# A minibinder against a RelE/ParE family toxin

The site on this target posed a problem of mixed chemistry: nonpolar side chains and a stretch of strand backbone lay among many lysines and arginines. A binder had to cover the nonpolar surface while accommodating the charges around it. The target was a type II toxin-antitoxin system RelE/ParE family toxin from the Patescibacteria group, possibly a single domain of the protein. All structures and binding effects described here were computed, not measured.

Target sequence: MVYKFVLTKQAATDLRSLEKETVKRILKKLIWFEKQSEPLHYAKRLREPAAGDVRFRIGDYRAIALINHKQKRIEIVQIGHRREIYL

Starting binder: NKKKLKKKLKALAGGDASELTEEEREDIMIVLLLFRMFATHMADGKTAAADEVAAVLAYLFDEEIGELARVKVKGDKKKAKQFDEMEKVVSKKQ

Modelled complex:
């Protein structure tokens, strides 16, 4: 019933390139999104062609995600600073 | 301080969240999130992705926490349920 985040291999690699406190802030925000009644309310839908279905804003960072409605998963495929993420 | 985190995770698995500072609560919530993601990937047979999640744990905290995911979690469905219960206990003070 509730959407859960999962990090792809690439997204986990992206996080390890960031400062530890930045990574903690990003992950804390993902936890916060999961606690909301409608986590996807906080995501902006991306139009085709795009690297994913939706984008989450986390301070100066962006998380690009694919939505798996059947499994209720939000698959984070890419995380980066807004200056370095195409968008 | 990181050896303290492992002890507090063990106490939390027994239902005890009574001695956590706010910073420790946040760190434990992050650990539980990443444990769940590791279990999800292992259950899906995505061992490379699971390994990268464990690497995030090691990066943020220490190698012992990263290894705990690989040794104790292993994609076990019962562990995922246990992590959900631990999360409820630790986040009661929202």
């Amino acid at each position: 019933m509730v959407y859960k985040f999962v990090l792809t291999k690439q997204a986990a690699t992206d996080l390890r390139s960031l400062e530890k406190e930045t990574v903690k802030r990003i992950l804390k925000k993902l936890i916060w999104f999961e606690k909301q009644s409608e986590p996807l309310h906080y995501a902006k839908r991306l139009r085709e062609p795009a690297a994913g279905d939706v984008r989450f804003r986390i301070g100066d960072y962006r998380a690009i995600a694919l939505i798996n409605h059947k499994q209720k998963r939000i698959e984070i495929v890419q995380i980066g600073h807004r200056r370095e993420i195409y968008l | 301080n990181k050896k303290k985190l492992k002890k507090k995770l063990k106490a939390l698995a027994g239902g005890d969240a009574s001695e956590l500072t706010e910073e420790e609560r946040e760190d434990i919530m992050i650990v539980l999130l990443l444990f769940r993601m590791f279990a999800t990937h292992m259950a899906d047979g995505k061992t490379a992705a699971a390994d990268e999640v464990a690497a995030v744990l090691a990066y943020l905290f220490d190698e012992e926490i990263g290894e705990l995911a690989r040794v104790k979690v292993k994609g076990d469905k019962k562990k995922a349920k246990q992590f959900d219960e631990m999360e409820k206990v630790v986040s009661k003070k929202q």

Each mutant carried edits to the parent, the best binder at that point, and was compared with it.

## Helices 2 and 3 against the target's helical face

The first mutant was Y59V, in binder helix 3. The tyrosine had rested on target R16 and K20 and formed hydrogen bonds involving the backbone at target L18 and K20. Predicted binding was essentially unchanged, and the parent was kept. Valine only grazed R16 and K20, suggesting that the ring and those hydrogen bonds were dispensable.

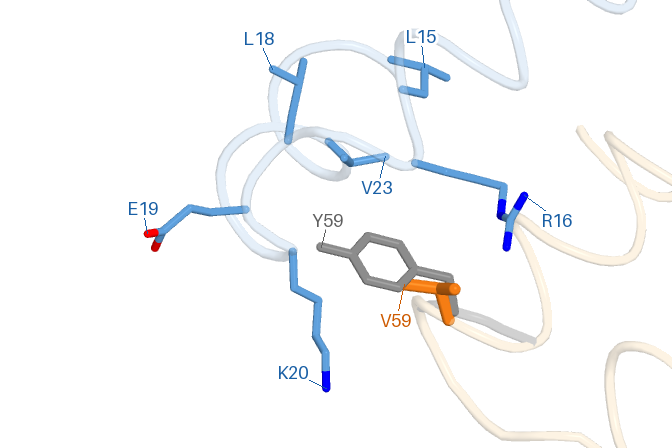
Y59V near target R16, L18 and K20, with the old side chain in gray, the new one in orange and target residues in blue. Here and below, any dashes link polar atoms that lie close in one sampled model; some don't hold up in repeat predictions, and the text doesn't count them.

In I30F/L60E/S91D, binder I30 had lain against target K24, L27 and K28, L60 against target K20 and V23, and S91 at the fringe of target K35. The mutant was expected to bind about as well as the parent and was set aside. F30 additionally reached target I31, E60 added target K24, and D91 formed a salt bridge with K35. Binder E26, L33 and F61 each lost some packing, so gains and losses may have cancelled.

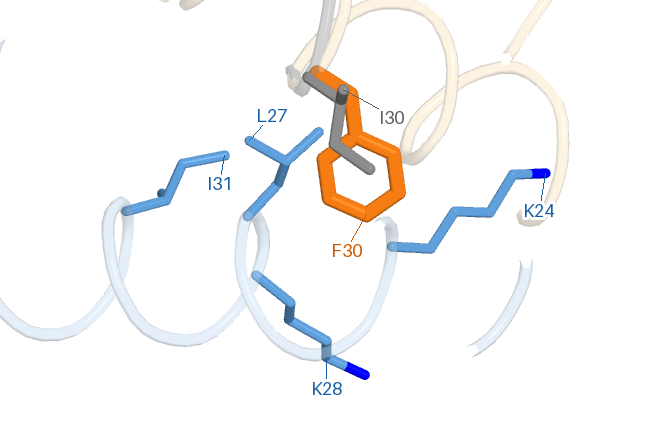
I30F with target K24, L27, K28 and I31.

I30D/A48V/L60E changed the same two binder residues, I30 and L60, together with A48, which had touched target K9. It was predicted to bind far worse, and the model could not place it reliably. Since L60E had been tolerated in the previous combination, a plausible cause was the aspartate at position 30, which would be costly to bury against target L27. A48V could not be excluded.

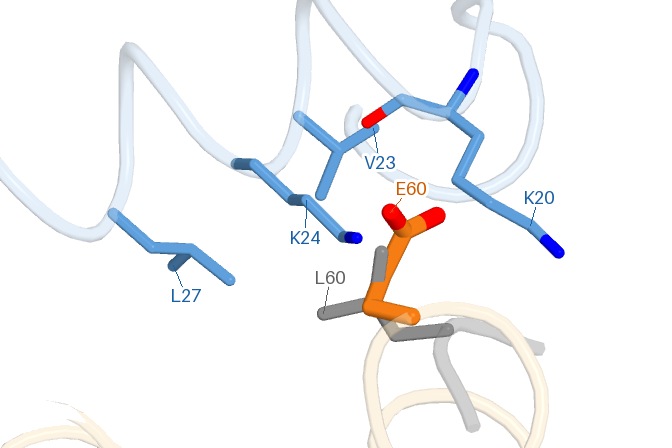
L60E with target K20, V23, K24 and L27.

M29V shortened a helix 2 side chain that had contacted target I31. The edit made no appreciable difference to predicted binding and was not retained. Valine still reached I31, and binder S91 gained a hydrogen bond to target K35. A smaller nonpolar group apparently sufficed.

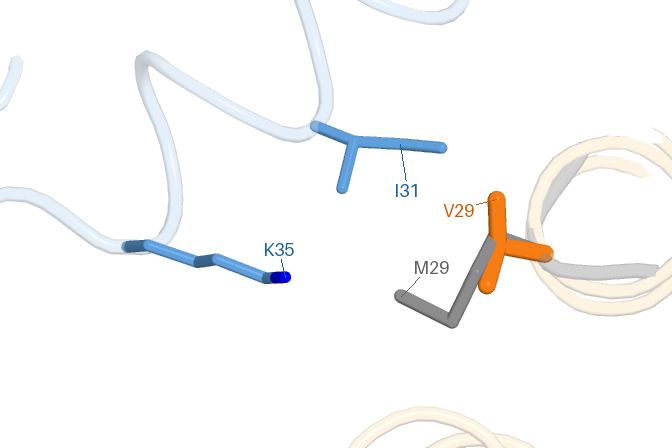
M29V with target I31 and K35.

D27K/V56D/L60E altered three charges. Binder D27 had paired with target K24, V56 had sat on target A12 and R16, and L60 on target K20 and V23. This mutant was expected to be a much weaker binder. K27 found no stable partner and E60 hardly reached K20. D56 formed a salt bridge with R16, but binder A55, Y59 and F61 all lost contacts. The new ion pair probably could not repay the loss of the old one and of nonpolar packing.

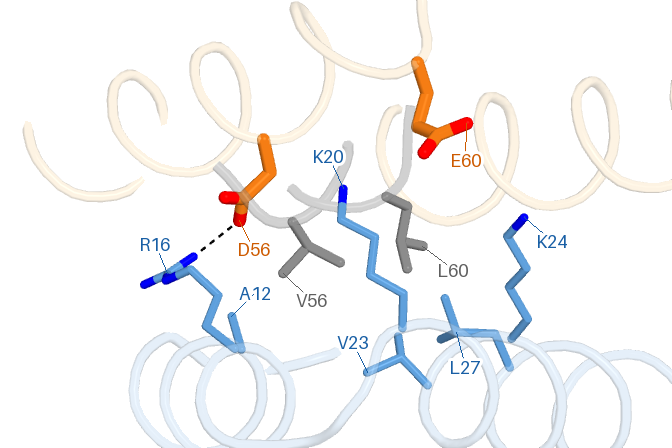
V56D and L60E with target A12, R16, K20, V23 and K24.

L33M/L34R/V56F replaced binder L33, which had covered target L27 and I31, L34, which had also covered L27, and V56, over target A12 and R16. By the model, it was much less likely to bind. M33 held only I31, and R34 made just glancing contact with L27. F56 met target L15 and R16, while binder A55 and Y59 lost their packing on R16. Uncovering L27 and crowding helix 3 were both possible causes.

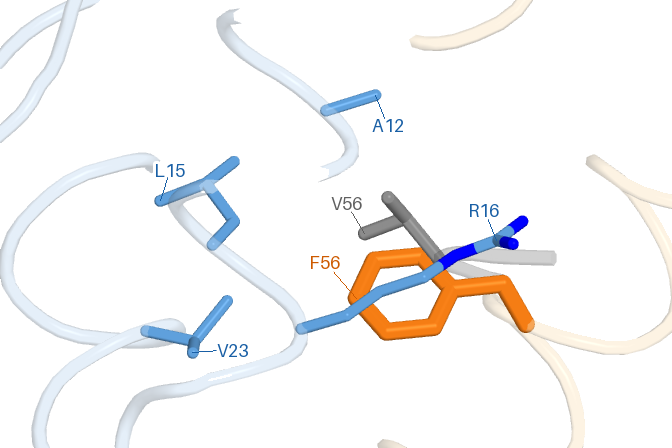
V56F with target A12, L15, R16 and V23.

I30D/V56D/L60H edited three aliphatic binder residues that together had spanned the target from A12 to K28. The combination was predicted to impair binding severely, and no dependable binding mode emerged. Removing so much nonpolar surface was a likely reason, although the individual effects could not be separated.

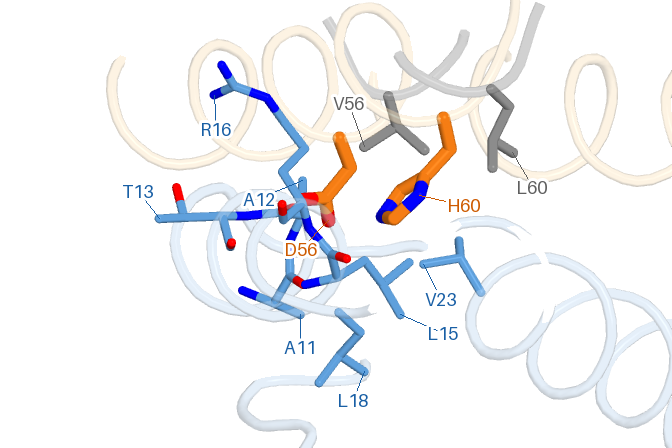
L60H and V56D, laid onto the parent's pose, with target A12, L15, R16 and V23.

## The outer scaffold and the span of the interface

A13L/D76N/K77P involved binder helix 1, a loop and the start of helix 5, where none of the original residues had made lasting contact with the target. The mutant was predicted to bind better and became the parent. The new residues also stayed off the target, so contacts did not explain the gain. Leucine might have improved internal packing, and proline often suits the first turn of a helix, but no edit was tested alone.

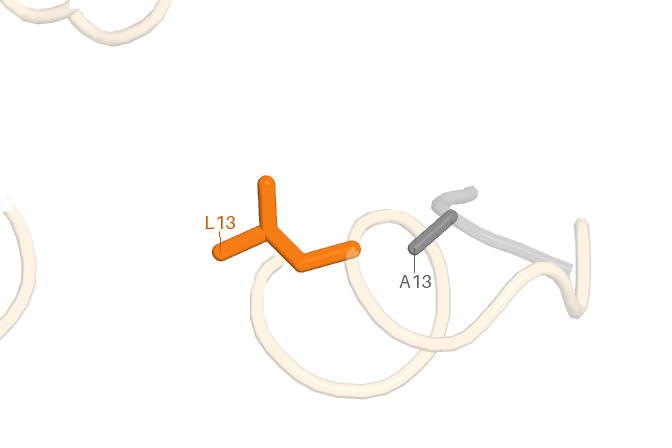
A13L, with no target residue close enough to be drawn.

T40Y/A49Q/Y59W enlarged three binder side chains. T40 had skimmed target V6 and R73, A49 had touched target K9, and Y59 had lain along target R16 and K20. Predicted binding stayed level, and the edits were dropped. Y40 packed against target K4, V6 and R73, Q49 reached target T8 and hydrogen-bonded to the K9 backbone, and W59 extended to target V23. Binder D44 gained a hydrogen bond to target Q71, whereas the bonds from binder E52 to target T13 and from position 59 to target L18 disappeared. The broader footprint seemed to bring no net benefit.

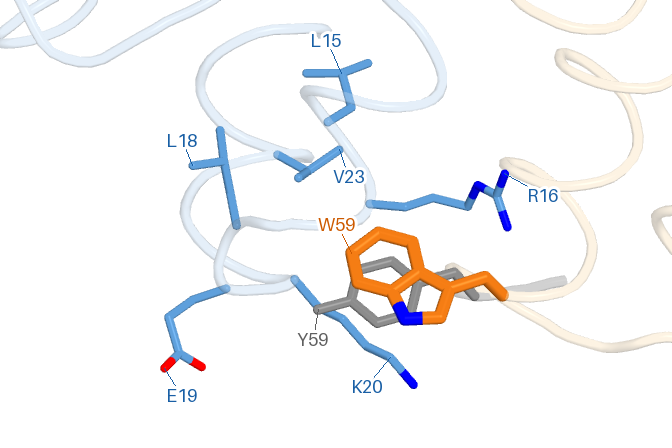
Y59W with target R16, L18, K20 and V23.

In I30V/M37R/A55W, binder I30 had bridged target K24, L27 and K28, M37 had lain across target strand residues F5, V6 and L7, and A55 had touched target R16. A far weaker binder was expected from these edits. V30 retained only L27, while W55 stayed on R16. R37 bonded to the F5 backbone and paired with target E34, but gave up the strand packing and approached the like charge of target R73. Binder R36 lost its hold on target K4 and F5, and A49 left target K9. Reduced nonpolar contact at both 30 and 37 may have outweighed the new polar bonds.

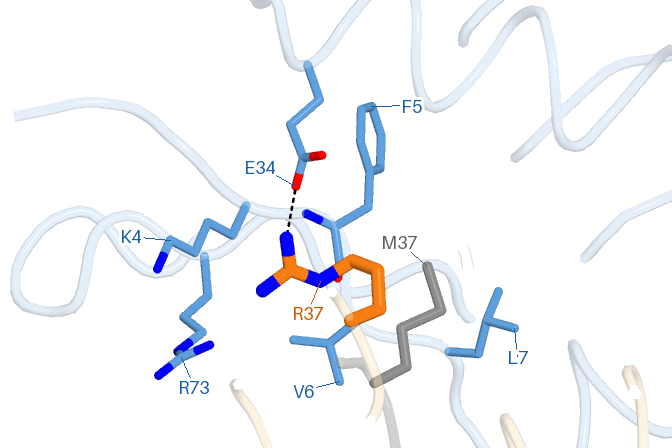
M37R with target F5, V6, L7, E34 and R73.

S91A removed a hydroxyl from binder helix 5, where the serine had only brushed target K35. The edit was predicted to improve binding and was carried into the new parent. Alanine had no persistent target contact. Elsewhere, binder E23 formed a salt bridge with target K24 while nearing the like-charged target E21, binder M29 left target I31, and binder D84 lost a salt bridge with target K4. These shifts offered no clear explanation, though alanine's preference for helices may have helped.

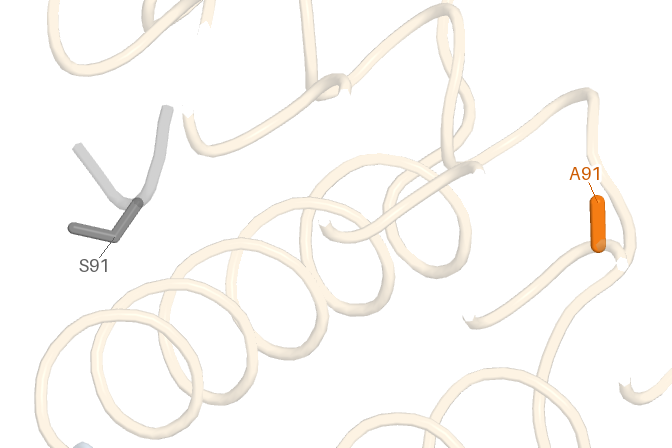
S91A, with the old binder laid onto the new pose and no target residue close enough to be drawn.

L33A/A49S/F61N changed binder residues that had rested on target L27 and I31, on K9, and on K24, respectively. The mutant was far less likely to bind, by the model, and its position on the target was uncertain. Losing two large hydrophobic side chains was a reasonable explanation, but no single edit could be blamed.

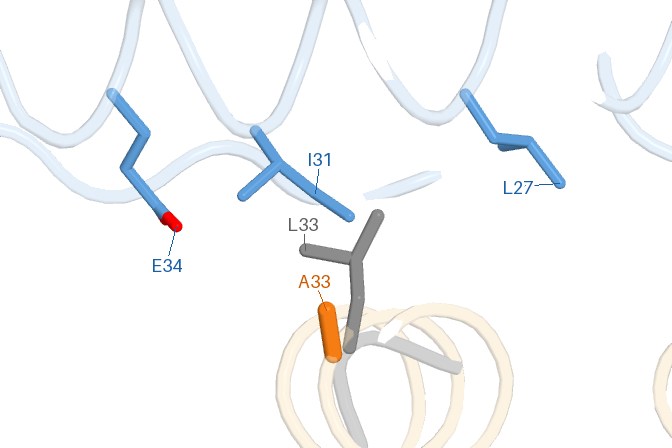
L33A with target L27, I31 and E34.

Y59E returned to the binder tyrosine beside target R16, L18 and K20. This single edit was predicted to make binding much worse, leaving no reliable complex to inspect. Valine and, in combination, tryptophan had been accepted in earlier parents, so charge seemed a likelier cause than size. Despite the basic neighbors, a carboxylate may have been poorly solvated here or repelled by target E19.

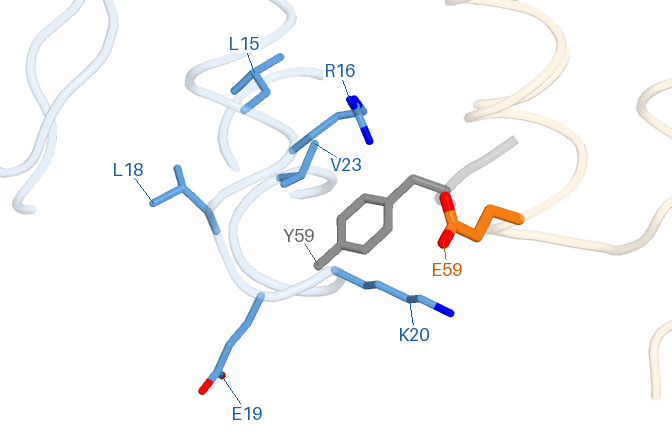
Y59E, laid onto the parent's pose, with target R16, L18, E19 and K20.

## The strand edge and binder helix 4

R36K altered a binder arginine that had packed against target K4 despite their like charges, hydrogen-bonded to the target F5 backbone and paired with target E34. The mutant was expected to be neither stronger nor weaker, and the parent stood. Lysine kept only the electrostatically unfavorable proximity to K4, while binder M29 regained target I31. The arginine's polar bonds apparently contributed little overall.

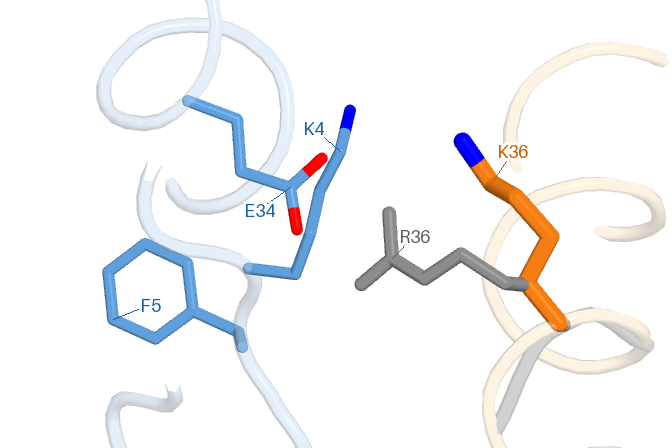
R36K with target K4, F5 and E34.

V71A trimmed a residue in binder helix 4 that had no regular contact with the target. Binding was predicted to be much the same, and the edit was not kept. A71 likewise stayed clear of the target, and binder M29 again touched target I31. The binder's fold seemed to tolerate the smaller side chain.

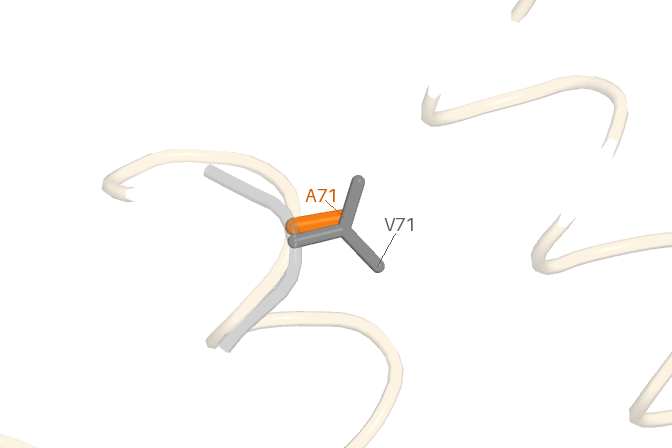
V71A, with no target residue close enough to be drawn.

R36H placed an imidazole where the binder arginine had engaged target K4, F5 and E34. By the model, the mutant was about as likely to bind as the parent, which remained in place. Histidine packed against K4 without the charge repulsion, the hydrogen bond or the salt bridge. As with lysine, this suggested that the position did not depend on arginine.

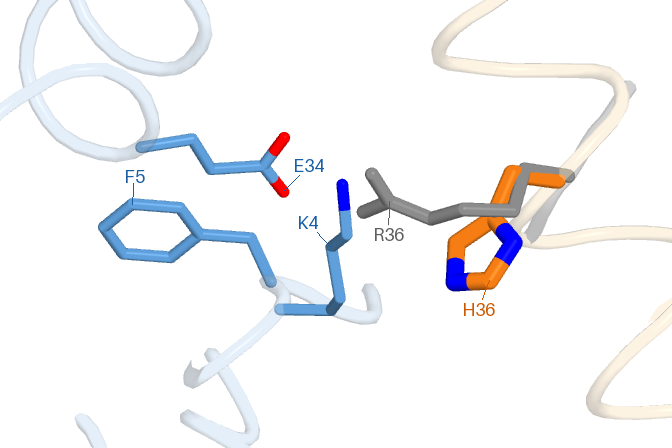
R36H with target K4, F5 and E34.

## The complex as a whole

The best design carried A13L/D76N/K77P/S91A. It was predicted to bind far better than the starting binder, with a confidently modelled interface, although none of the four new residues made steady contact with the target.

Final binder: NKKKLKKKLKALLGGDASELTEEEREDIMIVLLLFRMFATHMADGKTAAADEVAAVLAYLFDEEIGELARVKVKGNPKKAKQFDEMEKVVAKKQ

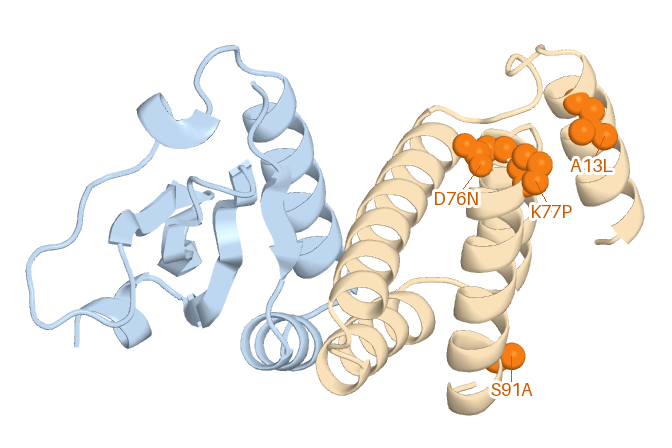
The final complex, with the target in pale blue, the binder in pale orange and the side chains that differ from the start as orange spheres.

The predictions favored a nonpolar center on the binder: a large hydrophobic residue at 30, leucines at 33 and 34 over target L27 and I31, methionine at 37 across target F5 to L7, and a compact valine at 56 against target A12 and R16. Support for these choices came from combined edits, so their separate importance remained uncertain. Around this center, the best model retained acidic binder residues E23, E26, D27, D44 and E52, paired with target K24, K28, R73 and R16, and a hydrogen bond from binder H41 to the target L7 backbone.

Binder positions 29 and 36 tolerated the substitutions tried, as did 60 in one combination, and 59 accepted uncharged side chains of very different sizes. The predictions argued against glutamate at 59 and, less directly, against putting charges into the center at 30, 34, 37 or 56, even where a salt bridge could form. They favored preserving the existing contact face and refining the scaffold around it.